Biochemist: The target is Mediator of RNA polymerase II transcription subunit 18, from the Fusarium solani species complex: MYEVFLTAIVDDSSFSAACAVLSGLCGMRPWQNFQRVLYFHGPPRAGGMTNQANMDKPMRKDLVYLWKEISQNLLRQSYVIQARYDVPKDPQAAPMDLLATPGMLRWTDFPEPPHGRPMLTQRKKIEIWEQRNLPLVLRDNNYQFKTEIMEEVHRFYRDDVEFCLFRSYFLHPQHRYVSAESKTEQFLPLDSLPPLDSLVPIDMEKRWFLHVKTHVMSDNKPDDLRKAQDQLLAIRAELEGVFDFRSIDRKVYDTRIAQQAQGIQALPQKVVIGKN

The starting minibinder is: DDDDDDDDDFSLSIYIIYKKLKYALRNGEDAEEMLESMAKKNKSTYSKFYKELFKYLKKNKLTARTLIEYLSPSEFEEFIRNNFPVFKKKKKR

A model of the two together, with the target as the first chain:
């Protein structure tokens, strides 16, 4: 599946006005959620991914295809992978058991070149929903937990177009004070979440991001892709002067991990000058 | 071919409906009221789908929560294809 989206930046002082505009545009109140997002870094040498931790029952045919698809992309390149969990609005001091709680595995590719549409971001996305034991699956495939954040999302829908107004928060207090000279420390996922009202925004200016997004199933149907792009550009024109839509450098969304030693080959010929 | 294109459009539609139901329920929305409202919209691309799903839930005394809470998007799609013959992929003849 491919996602295509516009990006705008919204100042915190304008957040209530932004919600009012989107509510009027979509004819609905915002659907607010908090998501716990765990970031895992793939191994230096790409190795795919298998769901061995859930082998106690036969996997459904459709899930077999999803795991095969994500594995094929992860064989070619190592990526940052997300495990996402919805958080109750009152998470009380009850621990979240990440092994038992169903989560969503998300992979996103490096975005496509803009091809004359610099306001649009287009990337392949694979989401495998309602998966148990995600931290164990990722560990068994040599993925390393790196950090976790809380994401606050306000969702609005107009037909098949999703409007996400969101902001990210620190979950690990040490990350707020880590400098370039700080010691590197291996972090573990929190056993319990802090109160939602105690969370500190990652952005120093407390800004919100607006994604206006639609989806296409495949990149081999140029008419469907063109229709999705034209739909989003029409929405941008409709909202001209309301939101600060920006051209985002696709490197901002680069999920690829630099691979070690993949460019080094044993050269079998005696004519090799001794370079890799 | 055109049949594969129609199948992809259906799968995308089911994915979006799944997300709407999932997030509506998490916000304490009445998913049955939402389905009824969507079924009444004359310009809704999916008004027939919403109507059939709403009828199914009422007939079987099920809630949208009971149906969606434990399903992935692909499990939800398979449920729709298996229980709503009008949405099954037709064989070419």
């Amino acid at each position: 599946m491919y996602e295509v989206f516009l990006t705008a930046i919204v100042d915190d002082s304008s957040f209530s006005a932004a919600c009012a505009v989107l509510s009027g545009l979509c004819g609905m109140r915002p659907w607010q959620n908090f998501q716990r997002v765990l970031y895992f870094h793939g191994p230096p040498r790409a190795g795919g991914m298998t769901n061995q931790a859930n082998m106690d029952k036969p996997m459904r045919k459709d899930l077999v295809y999803l795991w095969k698809e994500i594995s094929q992309n992860l064989l070619r390149q190592s990526y940052v992978i997300q495990a996402r969990y919805d958080v109750p609005k009152d998470p009380q001091a009850a621990p979240m058991d990440l092994l038992a709680t169903p989560g969503m595995l998300r992979w996103t590719d490096f975005p496509e070149p803009p091809h004359g549409r610099p306001m649009l971001t287009q990337r392949k996305k694979i989401e495998i929903w309602e998966q148990r034991n995600l931290p164990l699956v990722l560990r068994d495939n040599n993925y390393q937990f790196k950090t976790e954040i809380m994401e606050e999302v306000h969702r609005f829908y107009r037909d098949d177009v999703e409007f996400c107004l969101f902001r990210s928060y620190f979950l690990h207090p040490q990350h707020r004070y880590v400098s370039a000279e700080s010691k590197t420390e291996q972090f573990l996922p929190l056993d319990s979440l802090p109160p939602l009202d105690s969370l500190v925004p990652i952005d120093m200016e407390k800004r919100w991001f607006l994604h206006v997004k639609t989806h296409v199933m495949s990149d081999n149907k140029p008419d469907d892709l063109r229709k999705a792009q034209d739909q989003l550009l029409a929405i941008r024109a409709e909202l001209e002067g309301v939101f600060d839509f920006r051209s985002i450098d696709r490197k901002v969304y680069d999920t690829r991990i630099a691979q070690q030693a993949q460019g080094i080959q044993a050269l079998p010929q005696k004519v090799v000058i001794g370079k890799n | 071919d055109d049949d594969d294109d129609d199948d992809d459009d259906f799968s995308l539609s089911i994915y979006i409906i799944y997300k709407k139901l999932k997030y509506a329920l998490r916000n304490g929305e009445d998913a049955e009221e939402m389905l009824e409202s969507m079924a009444k919209k004359n310009k809704s691309t999916y008004s027939k789908f919403y109507k059939e799903l709403f009828k199914y839930l009422k007939k079987n005394k099920l809630t949208a929560r009971t149906l969606i809470e434990y399903l992935s998007p692909s499990e939800f799609e398979e449920f729709i294809r298996n229980n709503f013959p009008v949405f099954k992929k037709k064989k070419k003849r």

Structural biologist: Nothing here is measured in a lab; a model predicts every structure and judges every effect.

Biochemist: The first step is p.Lys19Tyr/p.Glu75Tyr. The binder's Lys19 lies against target Trp129 and pairs with Glu162, while its Glu75 pairs with target Arg60. Would this variant improve our hit?

Structural biologist: No, it's predicted to be a large setback, with no reliable pose. Removing two salt bridges for bulky rings may be responsible, but I can't separate the mutations.

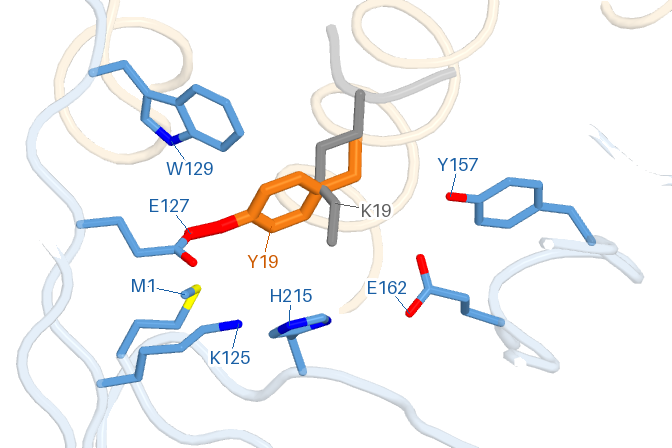
The site of p.Lys19Tyr near target Trp129 and Glu162, with the old side chain gray, the new one orange and target residues blue. Dashes in these pictures mark polar contacts in a single prediction; only those that persist from model to model count as bonds in the text.

Biochemist: In p.Asp5Glu/p.Leu12Phe, loop residue Asp5 pairs with target Lys221, and Leu12, in the first helix, touches target His215 and Met217. Is this a gain of affinity?

Structural biologist: No, predicted affinity falls. Glu5 finds no lasting partner. Phe12 keeps leucine's contacts and adds target Asp160, but binder Asp8 leaves Met217. The lost salt bridge or the larger ring could be the cause.

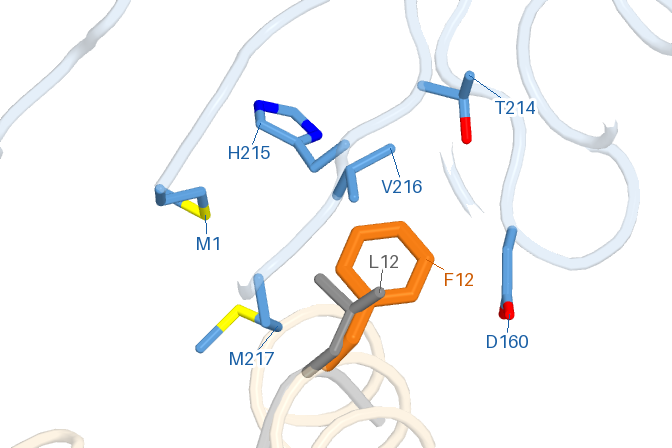
The site of p.Leu12Phe, with target Asp160, His215 and Met217.

Biochemist: Lys20 rests on target Trp31 and Tyr157 and hydrogen-bonds to the Asp159 backbone. Would p.Lys20Gln be worth keeping?

Structural biologist: Yes, predicted binding improves, and this becomes the working design. Gln20 keeps all three contacts, and binder Lys41 gains hydrogen bonds to the target backbone at Cys26 and Tyr157, although Lys19 loses its salt bridge. A neutral amide may supply the hydrogen bond without the cost of tucking a charge against the target.

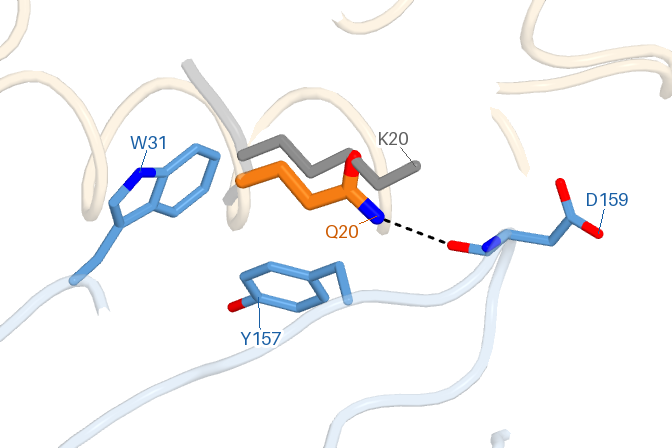
The site of p.Lys20Gln, with target Trp31, Tyr157 and Asp159.

Biochemist: Ala24, one helical turn along, also touches target Trp31. Does p.Ala24Phe lose affinity?

Structural biologist: Yes, predicted affinity drops sharply, and the model can't place the binder with confidence. Alanine probably lets the helix sit close to the tryptophan, leaving no room for a phenyl ring.

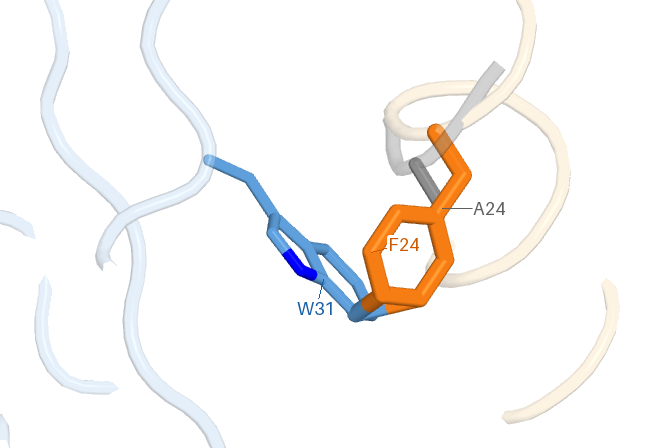
The site of p.Ala24Phe beside target Trp31.

Biochemist: Assume p.Asp4Ala, in the binder's opening loop, where Asp4 only grazes target Lys221. Is binding predicted to drop?

Structural biologist: No, it's predicted to stay level, so we keep the working design. Ala4 makes no persistent contact, and the aspartate probably contributed little.

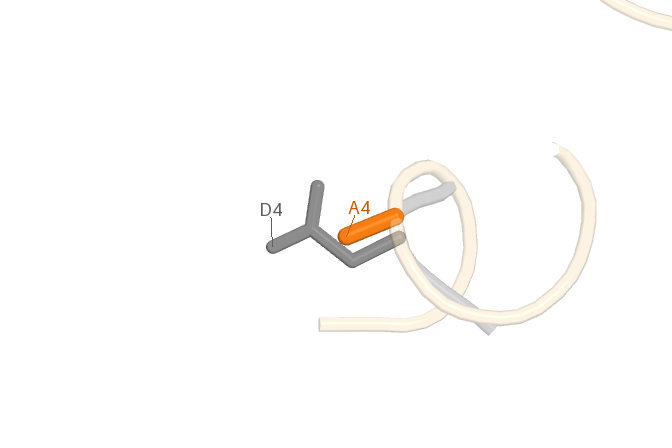
The site of p.Asp4Ala, with no target residue near enough to draw.

Biochemist: Tyr46, in the third helix, leans on target Asp159 and Asp160. Would switching to p.Tyr46Arg improve our hit?

Structural biologist: No, it's a lateral change in the predictions, and we leave it out. Arg46 forms a salt bridge with Asp160, but binder Lys41 and Ser44 each lose a hydrogen bond to the target. The gains and losses may cancel.

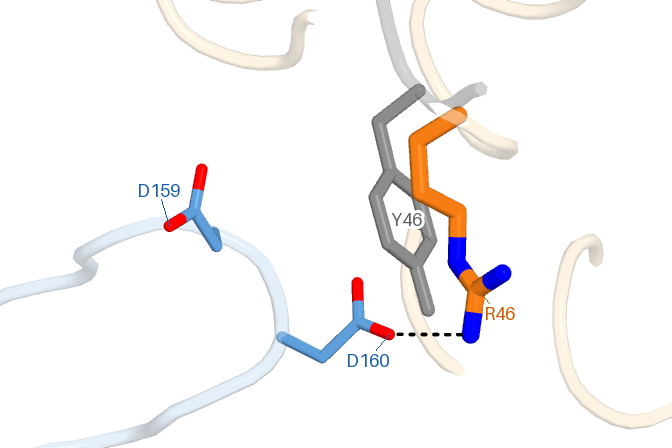
The site of p.Tyr46Arg, with target Asp159 and Asp160.

Biochemist: Next is p.Tyr15Glu/p.Ile16Gln. Tyr15 touches target Met1 and hydrogen-bonds to Glu127, and Ile16 touches target Asp160. Does the pair gain affinity?

Structural biologist: No, predicted affinity is greatly reduced, and no convincing pose emerges. Both mutations remove hydrophobic surface, and Glu15 would put an acid near Glu127. Either could matter.

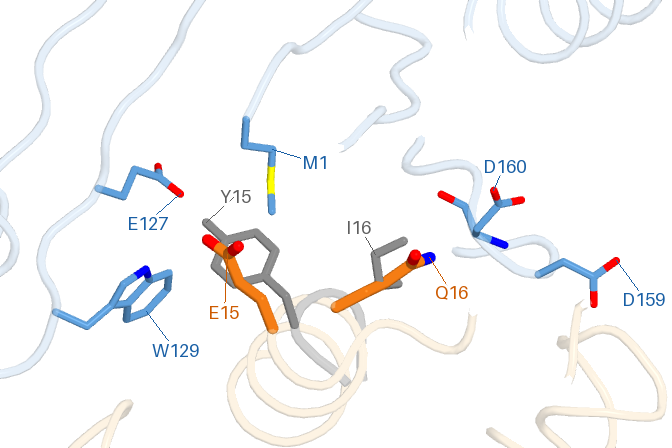
The p.Tyr15Glu/p.Ile16Gln variant laid onto the earlier design's pose, with target Met1, Glu127 and Asp160.

Biochemist: Would p.Gln20Arg/p.Arg26Gln be worth adopting? Gln20 sits on target Trp31 and Tyr157, bonded to the Asp159 backbone, and Arg26 pairs with target Asp86.

Structural biologist: No, predicted binding declines steeply. Arg20 retains only Tyr157, while Gln26 trades the salt bridge for hydrogen bonds to target Asn33 and Asp86. Arginine may fit poorly beside Trp31, though both positions changed at once.

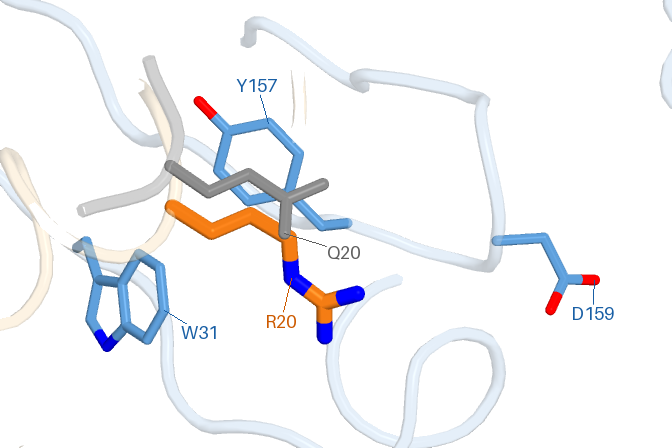
The site of p.Gln20Arg, with target Trp31, Tyr157 and Asp159.

Biochemist: Take p.Gln20Leu/p.Glu69Tyr. Gln20 has those same partners, and loop residue Glu69 just brushes target Glu130. Is affinity lost?

Structural biologist: Yes, heavily in the prediction, with no dependable pose. Leucine's side chain can't hydrogen-bond to the Asp159 backbone, which is a plausible cause, but the new tyrosine could also interfere.

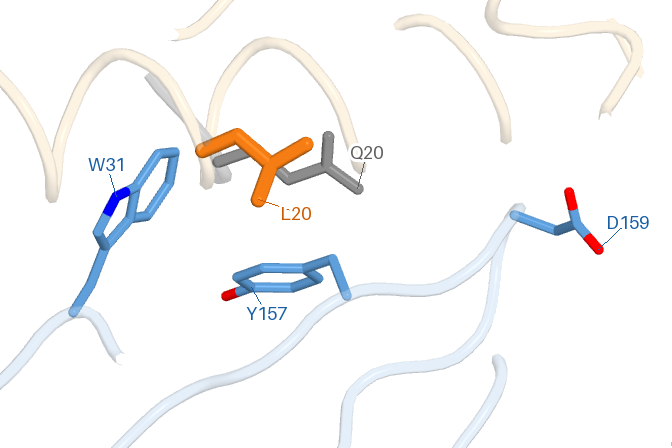
The site of p.Gln20Leu, with target Trp31, Tyr157 and Asp159.

Biochemist: Suppose p.Tyr15Arg alone replaces the ring that contacts target Met1 and Glu127. Is binding predicted to drop?

Structural biologist: Yes, a long way, and the binder's placement becomes uncertain. Arginine could in principle pair with Glu127, yet variants with either charge here fare badly. That suggests the site needs tyrosine's flat ring, perhaps with its hydroxyl.

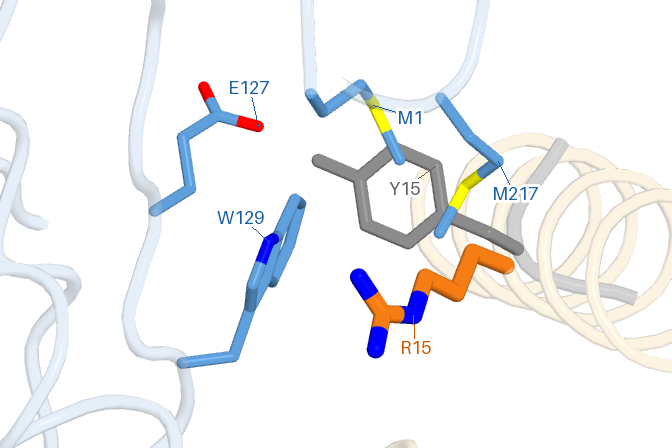
The site of p.Tyr15Arg, with target Met1, Glu127, Trp129 and Met217.

Biochemist: In p.Asp8Glu/p.Tyr23Ile, Asp8 pairs with target Lys221, and Tyr23 lies against target Trp129 and Arg155. Would this improve our hit?

Structural biologist: No, the model expects a major setback and settles on no clear pose. Glu8 preserves the charge, so I suspect the shorter, branched isoleucine can't fill the ring's place, but neither mutation appears alone.

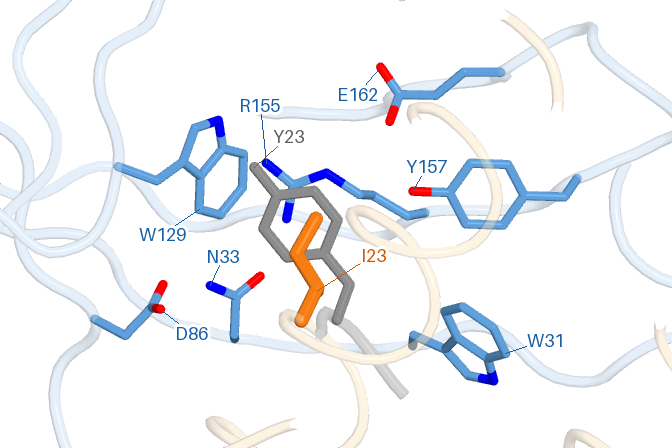
The site of p.Tyr23Ile, with target Trp31, Asn33, Trp129 and Arg155.

Biochemist: What about p.Ile14Ser/p.Arg26Met? Ile14 has no regular target contact, and Arg26 has its salt bridge to target Asp86. Is that a gain of affinity?

Structural biologist: Yes, predicted affinity improves, and both mutations enter the working design. Met26 packs against target Asn33 and Asp86, so the salt bridge appears dispensable. Ser14 makes no direct contact, but nearby Ser11 and Leu12 gain target Met217 and Val216, respectively. Methionine's flexible, nonpolar chain may suit its site, or the helix may settle differently; the credit can't be divided.

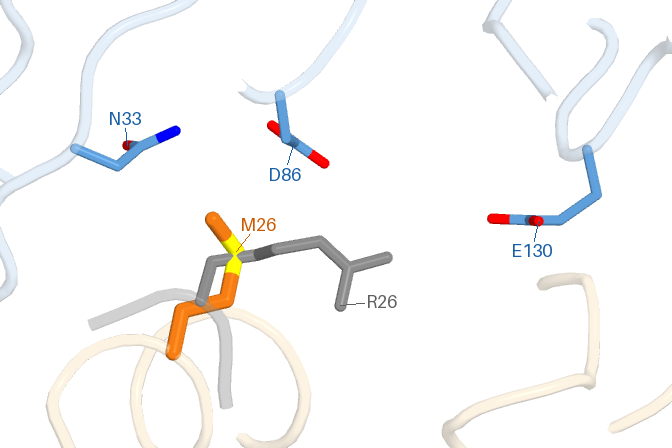
The site of p.Arg26Met, with target Asn33, Asp86 and Glu130.

Biochemist: Neither Ile80, in the fifth helix, nor Lys89, in the tail, consistently touches the target. Would p.Ile80Leu/p.Lys89Glu be worth keeping?

Structural biologist: Not especially; predicted binding barely changes, so the working design stands. Both new residues also stay off the target, which probably explains why even a charge reversal matters so little.

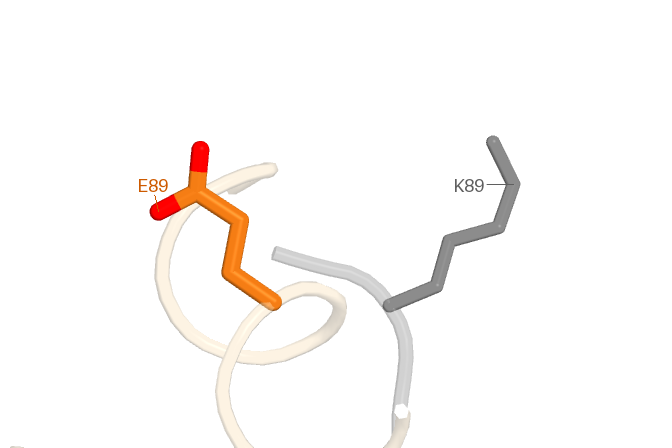
The site of p.Lys89Glu, with the old binder laid onto the new pose and no target residue near enough to draw.

Biochemist: Consider p.Gln20Arg/p.Lys41Asp. Gln20 still contacts target Trp31, Tyr157 and Asp159, and loop residue Lys41 hydrogen-bonds to the target backbone at Cys26 and Gly27. Does this variant lose affinity?

Structural biologist: Yes, the predicted loss is large. Arg20 holds Tyr157 and Asp159 but again misses Trp31. Asp41 loses touch with the target, plausibly because a short carboxylate can't donate hydrogen bonds to backbone carbonyls. Both mutations may contribute.

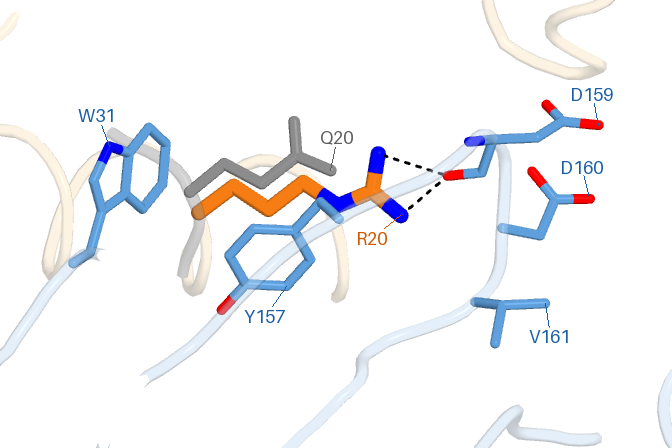
The site of p.Gln20Arg, with target Trp31, Tyr157, Asp159 and Asp160.

Biochemist: Assume p.Ser11Ile/p.Glu77Gln. Ser11 touches target Met217, while Glu77 has no stable partner on the target. Is binding predicted to drop?

Structural biologist: No, it's predicted to rise, and we carry both forward. Ile11 packs against Met217, its neighbor Leu12 gains target Met1, and Gln77 stays clear. More hydrophobic surface against methionine is the likely explanation, though removing a charge at 77 may also help.

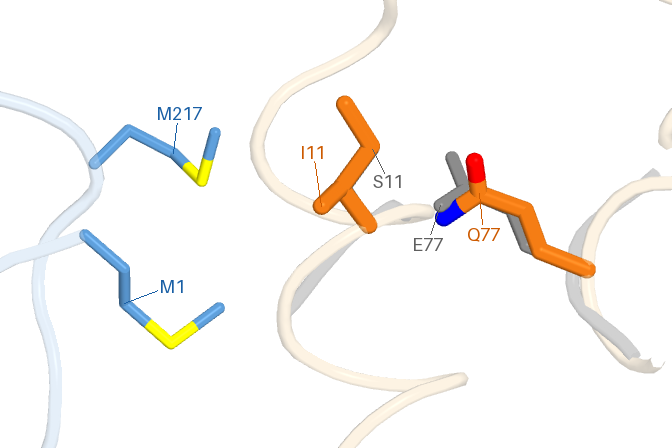
The sites of p.Ser11Ile/p.Glu77Gln, with target Met1 and Met217.

Biochemist: Which design is best overall?

Structural biologist: That one, carrying p.Ser11Ile/p.Ile14Ser/p.Lys20Gln/p.Arg26Met/p.Glu77Gln. Its modelled interface is confident, and it is predicted to bind far better than the starting design: DDDDDDDDDFILSSYIIYKQLKYALMNGEDAEEMLESMAKKNKSTYSKFYKELFKYLKKNKLTARTLIEYLSPSEFQEFIRNNFPVFKKKKKR

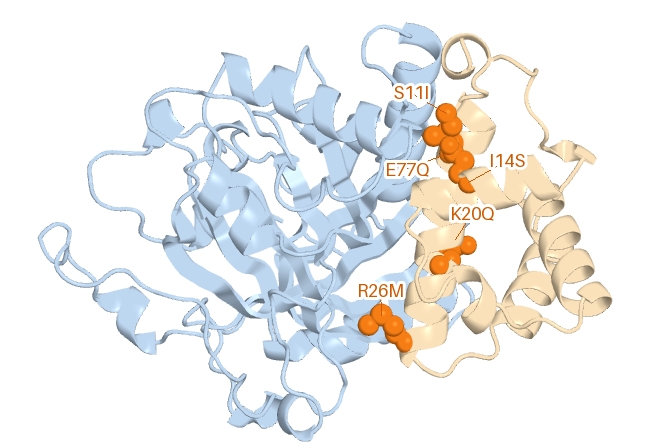
The whole final complex, with the target pale blue, the binder pale orange and side chains that differ from the start as orange spheres.

Biochemist: So what does this target want from a binder?

Structural biologist: The predictions favor an interface carried mainly by the binder's first helix. They prefer aliphatic side chains at 11 and 12 against target Met217, tyrosine at 15 by target Met1 and Glu127, and probably tyrosine at 23 by target Arg155. Around target Trp31, they favor neutral, hydrogen-bonding glutamine at 20 and a small residue at 24. Methionine at 26 and lysine at 41 also look suitable, though that evidence comes from paired mutations.

They argue against bulk at 24, charge at 15 and, less certainly, arginine or leucine at 20. Mutations at 4, 80 and 89 make little difference, as does a new salt bridge at 46. Close fit along the helix seems to count for more than added charge pairs.